The target, copper resistance protein NlpE from Capnocytophaga, possibly just one domain of it: MKKILLASVALVLASCGDKAPYEGTYEGTFPCADCDGINVNLTIGKDTYTSEEVMNELTDEDNGKVSYDAQNKVLTLTSEKENGKIQQYQVKEDGSIVFLDEGKEITGTLASYYILKKK
The binder we started from, a nanobody: QVQLVESGGGLVQAGGSLRLSCAVSGRTFSYRTIGWFRQAPGKEREFVAGISWSGRNTYVADSAKGRFTISRDNAKNSVYLQMDSLKPEDTALYYCAAGRPLVKEGVGVLSLWGYWGQGTQVTVSS

Co-folded model of the target and the binder:
């Protein structure tokens, strides 16, 4: 049994704290009627998320549960602070997530504003 | 919890007027856009009018322009829809909704409206 095999196994074991492909911190800027933009910071763990939305001097914080449809690569975020608030995102091949309106991406002039990039 | 409660619906003859009210109970949605949607039987829910937090931006669907006016009373945490020159085609269940501070192009995107009332019926007889 060689030390190189143990080092390779240890490297695999070090990565066995397996993050789901969607885990990470995402950022973007949503359009805002009364401000320069809604600065979004969204941290998605395996089963929970936290978020910050900053509008001028106001900060809106949220947190809740994550459900992931691995077949369709759709995240569902269910708020624990705001009853009945559900948000869905499509996980893209480049690692970004895109806000979904009833299962569909927003189109037209707003489309690019609802993409959150992974940090 | 936060709720949106609509009132002011009813039966009115064509050409008449109604004023709908939307009251927010609980914590205020101080940065949110408040809007009105409607749904007639067998049809999709559609945007009617919206007002931004500041009140500087008002949005009215083409079908309601010149007839409906949206306003906001911050002291009462309430939003109003004044509906004039009502037509039978305006018959629907009217919902109040709260969303992010939406620009005009986003008001039709239903999933950007995170909170919904139960609705108030408006019936316009011919």
């Amino acid at each position: 049994m060689k030390k190189i095999l143990l080092a390779s196994v240890a490297l695999v074991l070090a990565s066995c704290g397996d993050k789901a492909p969607y885990e990470g911190t995402y950022e973007g800027t949503f359009p805002c009627a009364d401000c320069d933009g809604i600065n979004v910071n969204l941290t998605i763990g395996k089963d929970t998320y936290t978020s910050e939305e900053v509008m001028n001097e106001l900060t809106d914080e949220d947190n809740g549960k994550v459900s992931y449809d691995a077949q369709n690569k759709v995240l569902t975020l269910t708020s624990e602070k705001e009853n009945g608030k559900i948000q869905q995102y499509q996980v893209k091949e480049d690692g970004s997530i895109v806000f979904l309106d009833e299962g569909k991406e927003i189109t037209g002039t707003l489309a690019s504003y609802y993409i959150l990039k992974k940090k | 919890q936060v709720q949106l409660v609509e009132s002011g619906g009813g039966l009115v003859q064509a050409g008449g007027s109604l004023r709908l009210s939307c009251a927010v109970s609980g914590r205020t949605f101080s940065y949110r856009t408040i809007g009105w949607f409607r749904q007639a039987p067998g049809k999709e829910r559609e945007f009617v009018a919206g007002i931004s937090w500041s009140g500087r931006n008002t949005y009215v669907a083409d079908s309601a322009k010149g007839r409906f006016t949206i306003s906001r009373d911050n002291a009462k945490n309430s939003v109003y829809l004044q509906m004039d020159s009502l037509k039978p085609e305006d018959t629907a269940l009217y919902y109040c909704a709260a969303g992010r501070p939406l620009v005009k192009e986003g008001v039709g995107v239903l999933s950007l409206w995170g909170y919904w009332g139960q609705g108030t019926q408006v019936t316009v007889s011919s």

Residue numbers simply count along each chain as shown, so the nanobody's do not follow an antibody numbering scheme. The structures here, and every statement about which design binds better, came out of computation; nothing was measured at the bench.

The site on the target was a mixed surface. It had a greasy part, with F30, I38, M55, L58, F99, I106, L110 and Y114, and a good deal of charge around it: acidic D34, E53, D60, E82, D101 and E102, and basic K81 and K85. The loop from P31 to D34 ran through the middle.

In the starting model the nanobody's third loop, CDR3, did most of the work. Its R100 formed a salt bridge with target E53, hydrogen-bonded to Q87 and lay against F30 and I38. P101 and V103 covered the loop around C32, while V109, S111 and L112 sat over target F99, D101, I106 and Y114. From CDR1, R32 paired with the acids D60 and E82. From CDR2, S52, S54 and N57 hydrogen-bonded around D34. Each swap was made on the current lead, meaning the best design up to that point.

The first mutant was Y31->H, in CDR1, and it was predicted to bind better than the starting design. Y31 had rested on target M55 and D60, with a hydrogen bond to D60. H31 lost that bond and sat against L58 instead, and neighbouring R32 no longer paired with E82. The model therefore showed fewer polar contacts, not more, so the contacts don't explain the gain. H31 was carried forward in the new current lead.

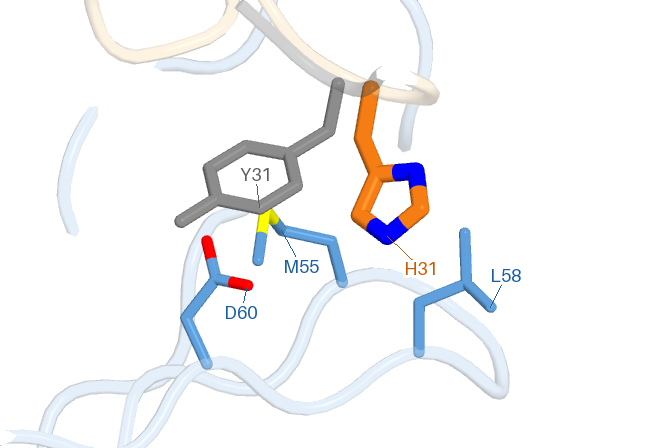
Close-up of Y31->H, old side chain gray, new one orange, and target residues M55, L58 and D60 blue. Throughout, dashed lines are the polar contacts of just the one model drawn; the description keeps to bonds found in a majority of the models.

Next came V109->L, in CDR3, and predicted affinity was higher again. Both side chains packed against target D101 and I106. Leucine is the larger of the two and just as greasy, so it probably covered I106 more fully. The binder's own L110, next door, also picked up a contact with target E102. L109 joined H31 in the current lead.

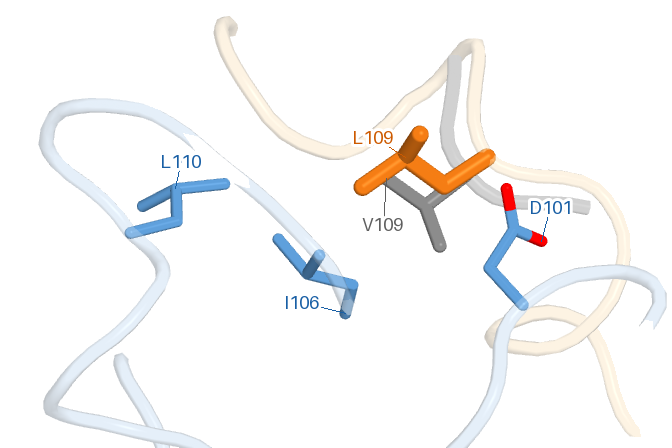
Close-up of V109->L beside target residues D101, I106 and L110.

The L112->Y mutant, also in CDR3, was predicted to bind far more weakly than the current lead. L112 had packed on two aromatic target residues, F99 and Y114. With tyrosine there, the model no longer settled on a docking it could trust, so the new contacts can't be read. A likely reason is size: the bulkier ring, with its polar hydroxyl, may not have fitted where leucine did. L112 stayed.

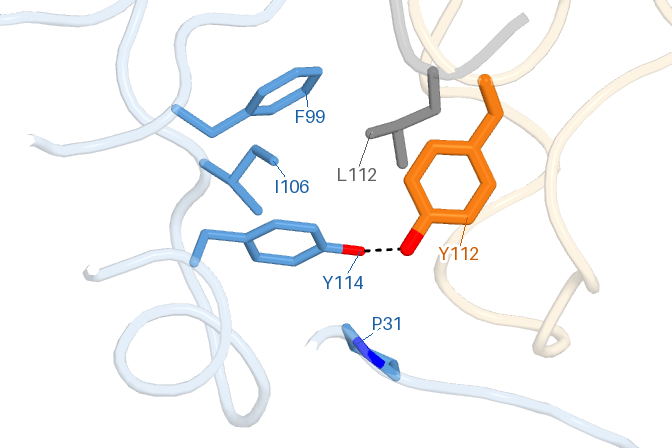
Close-up of L112->Y with target residues P31, F99, I106 and Y114.

G106->N, in the same loop, proved harmless: predicted affinity was about the same as the lead's. G106 had made only glancing contact with target L110. N106 packed on that leucine and hydrogen-bonded to target Y114, but the binder's V103 lost its contact with C32. The gain and the loss may have offset each other. The current lead kept its glycine.

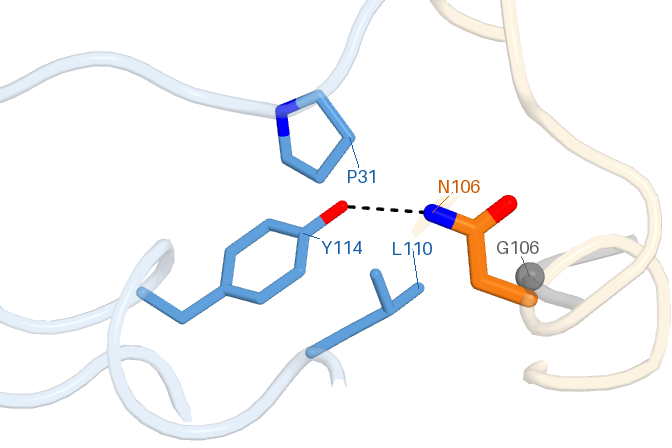
Close-up of G106->N with target residues P31, L110 and Y114.

In CDR2, the N57->I mutant was predicted to bind about as well as the lead, neither helped nor hurt. N57 had hydrogen-bonded to target D34. I57 could not, but it packed against A33 and D34. One kind of contact seems to have paid for the other, greasy cover in place of a polar bond. With nothing gained, N57 remained.

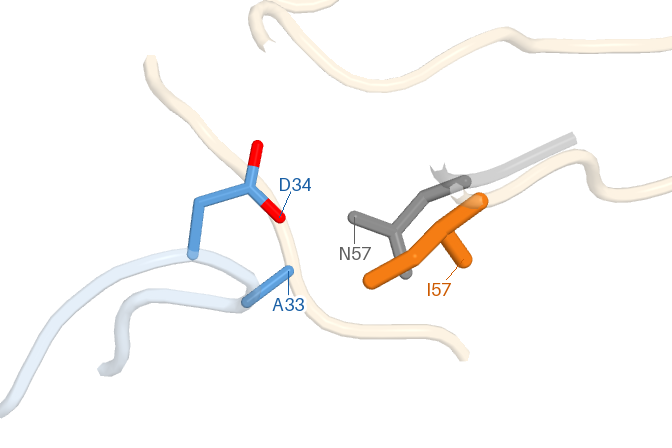
Close-up of N57->I with target residues A33 and D34.

S111->D, back in CDR3, left predicted affinity essentially unchanged. S111 was a busy residue: it packed on target F99 and D101, its side chain hydrogen-bonded to D101 and E102, and its backbone bonded to D101 as well. D111 kept the packing, the backbone bond and a side-chain bond to the backbone of E102. It lost the bonds to the acidic side chains and put a negative charge close to D101. We might have expected repulsion to cost something, yet no clear penalty appeared. The lead went on with S111.

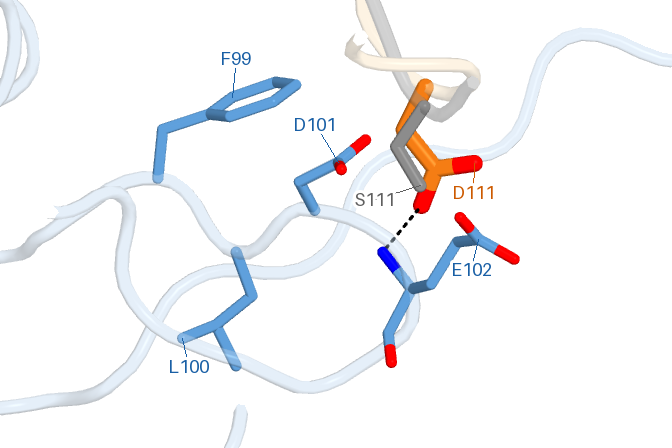
Close-up of S111->D with target residues F99, L100, D101 and E102.

The L109->E mutant returned to a position already changed once, and this swap was predicted to destabilize the complex badly. L109 had packed on target D101 and I106. Glutamate offered a negative charge to an acidic neighbour and gave up the greasy surface that suited I106, which probably explains the damage. The model had no dependable docking left to inspect. L109 was retained.

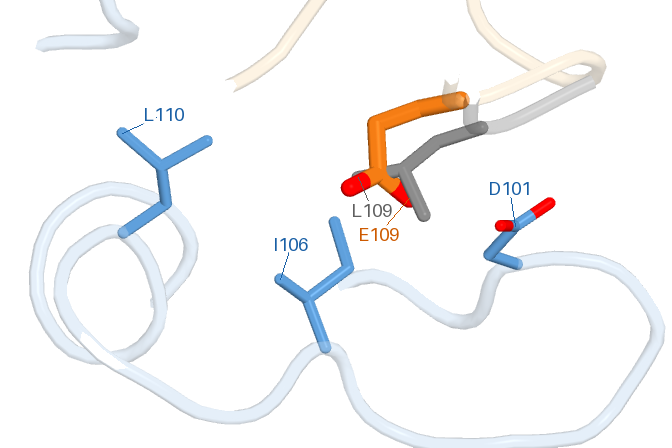
Close-up of L109->E with target residues D101, I106 and L110.

S111->H was predicted to be very harmful. H111 still packed on target F99 and E102, and still hydrogen-bonded to the backbone of E102, while its own backbone kept the bond to D101. What went missing were the packing on D101 and the side-chain bonds to D101 and E102. Those bonds can't be the whole story, because D111 had lost them too at no clear cost. Size fits all three residues better: histidine is bulkier than serine or aspartate, and there may have been little room. S111 stayed.

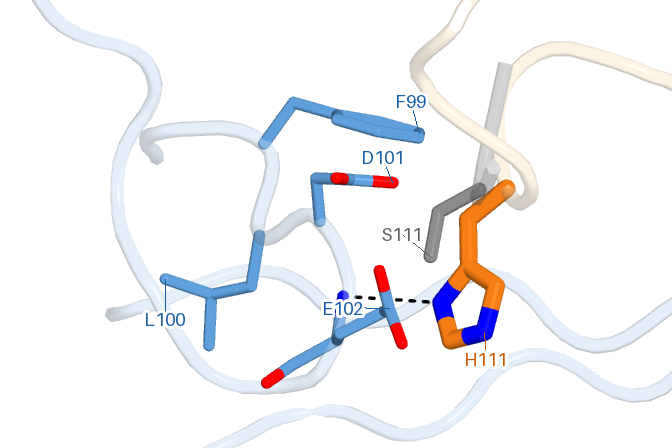
Close-up of S111->H with target residues F99, L100, D101 and E102.

The L102->I mutant, in CDR3, came out level with the current lead in predicted affinity. Both residues only grazed target A33, and the one noted change was elsewhere, where H31 lost its packing on M55. Leucine and isoleucine are equally greasy and nearly the same size, so a flat result is easy to accept. L102 was kept.

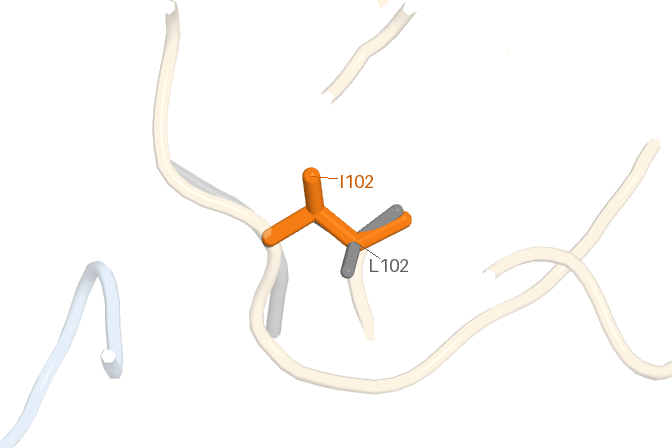
Close-up of L102->I, with no target residue near enough to be drawn.

With L102->D at the same position, predicted binding was far weaker. The original leucine had hardly met the target, so lost contact can't account for the size of the drop. The simplest inference is that this spot tolerates a greasy side chain but not a charged one. The model of the mutant was too uncertain to show where D102 went. Again the lead held on to L102.

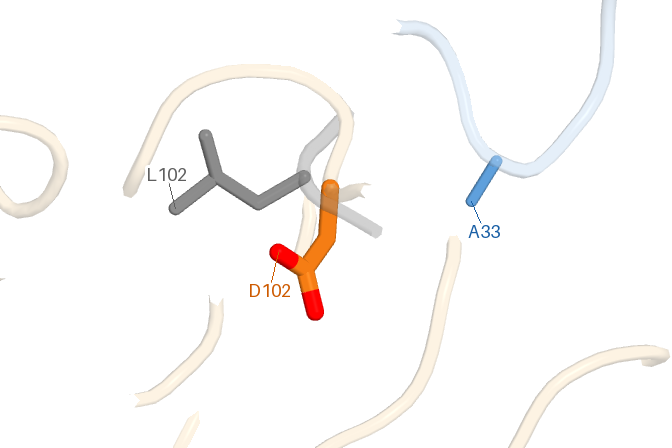
Close-up of L102->D with target residue A33.

E105->S, a little further along CDR3, was predicted to bind worse than the lead. E105 had packed on target L110, and S105 did too. Elsewhere W53 gained a contact with target L58, and Q1, at the start of the nanobody, lost one with N83. Serine is much shorter than glutamate, so it probably covered L110 less well, though the contacts alone don't settle it. E105 remained in the lead.

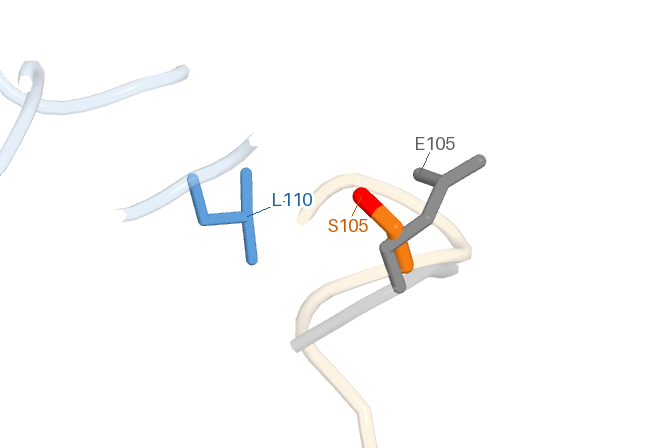
Close-up of E105->S with target residue L110.

L102->N brought a third replacement for that leucine, and it was predicted to destabilize the complex, though less severely than aspartate. N102 brushed target P31, A33 and Y114, so it touched slightly more than leucine had. Meanwhile V103 lost its packing on C32 and A33. Asparagine is polar but uncharged, and its place between isoleucine and aspartate fits a position that prefers grease. L102 stayed put.

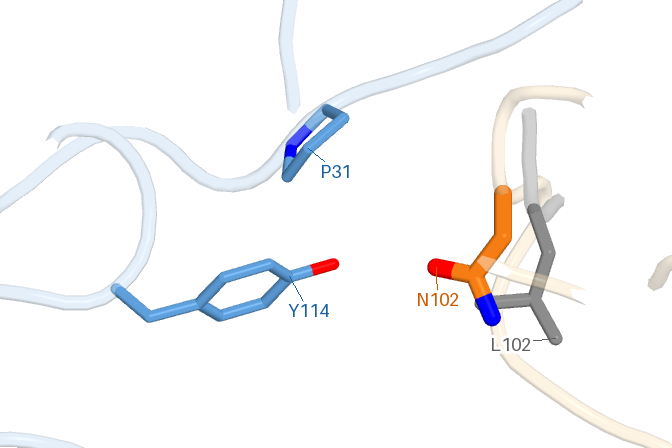
Close-up of L102->N with target residues P31 and Y114.

The V103->F mutant was predicted to bind much more weakly. V103 had packed on target P31, C32, A33 and L110. F103 held the first three and lost L110. Phenylalanine is just as greasy as valine but far larger, so the trouble was probably bulk rather than polarity. V103 was left in place.

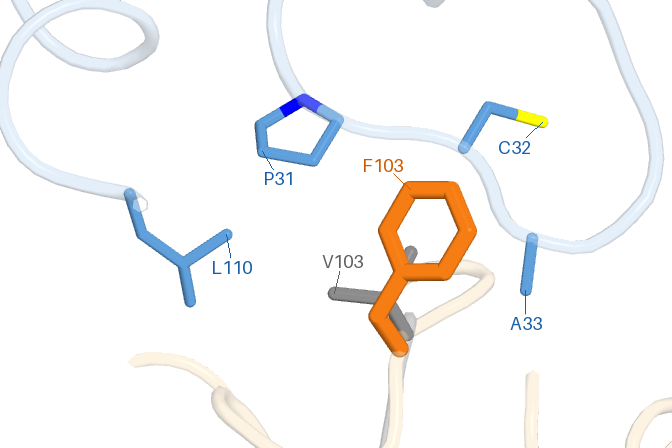
Close-up of V103->F with target residues P31, C32, A33 and L110.

S52->N, in CDR2, was predicted to stabilize the complex relative to the current lead. S52 had only brushed target D34, whereas N52 packed against it. Asparagine is longer than serine and still polar and uncharged, so it could reach an acidic residue without repelling it. That is a reasonable inference for the gain. N52 entered the current lead alongside H31 and L109.

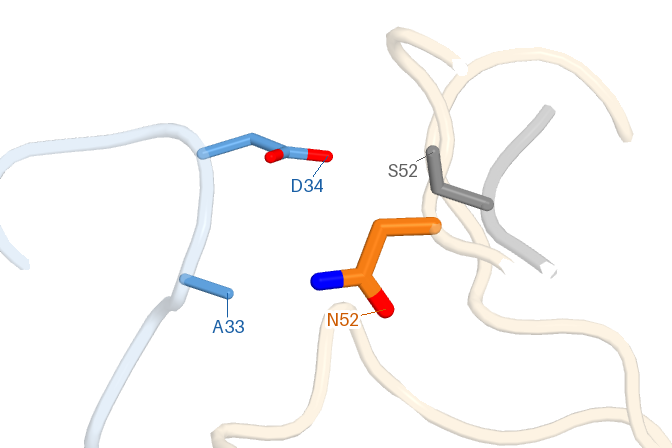
Close-up of S52->N with target residues A33 and D34.

R100->S, in CDR3, was predicted to be severely harmful. R100 had made the salt bridge with target E53, a hydrogen bond to Q87 and packing on F30 and I38, all despite K85 lying nearby with the same charge. Serine is too short and carries no charge, so it could not replace that set. No docking of the mutant could be trusted. The lead kept R100.

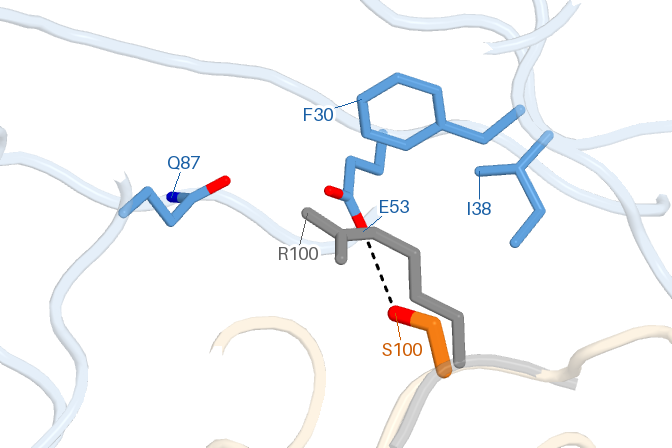
Close-up of R100->S with target residues F30, I38, E53 and Q87.

G114->D, near the end of CDR3, was predicted to be harmless, with affinity about equal to the lead's. G114 had just touched target G84 and K85, and D114 packed on K85. Opposite charges lay close together there, yet the model showed no salt bridge, which may be why nothing was gained. The current lead stood unchanged.

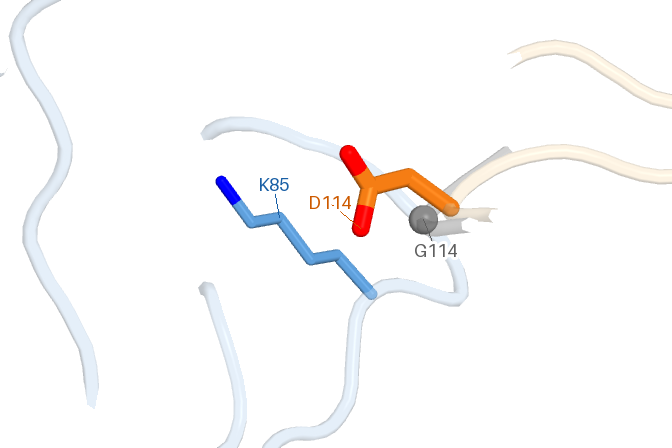
Close-up of G114->D with target residue K85.

So the best design overall was the starting nanobody with three swaps, Y31->H, V109->L and S52->N. Together they gave a far higher predicted affinity than the start, in a confidently modelled complex.

The best design: QVQLVESGGGLVQAGGSLRLSCAVSGRTFSHRTIGWFRQAPGKEREFVAGINWSGRNTYVADSAKGRFTISRDNAKNSVYLQMDSLKPEDTALYYCAAGRPLVKEGVGLLSLWGYWGQGTQVTVSS

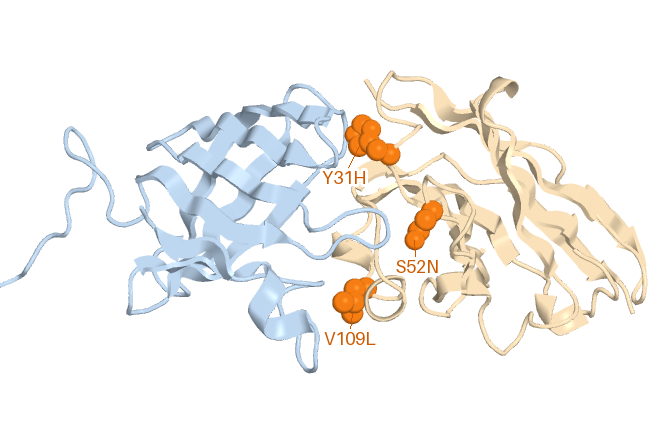
The whole final complex, target pale blue and binder pale orange, with the side chains that differ from the start as orange spheres.

What, then, did this target want from a binder, as far as the predictions go? Above all, they favored a long, positively charged residue at 100, where arginine met target E53, Q87, F30 and I38. Serine there was ruinous.

Around it they favored greasy side chains of the right size. Position 103 suited compact valine, not phenylalanine. Position 109 liked leucine better than valine and did not accept glutamate. Position 112 suited leucine, not tyrosine. Position 102 accepted leucine or isoleucine, lost out with asparagine and did far worse with aspartate, even though it barely met the target.

Near the target's acids, small or uncharged polar groups did well. Asparagine at 52 was favored beside D34. At 111, serine and aspartate were equally good and histidine was not, which points to limited room. Glutamate at 105 was preferred to serine, probably for its reach over target L110. Histidine at 31 beat tyrosine, for reasons the contacts left open.

Positions 57, 106 and 114 were forgiving of the single swap tried at each. The things to avoid, by these predictions, are charge or polarity at the greasy positions, extra bulk where the fit is close, and any loss of the arginine at 100.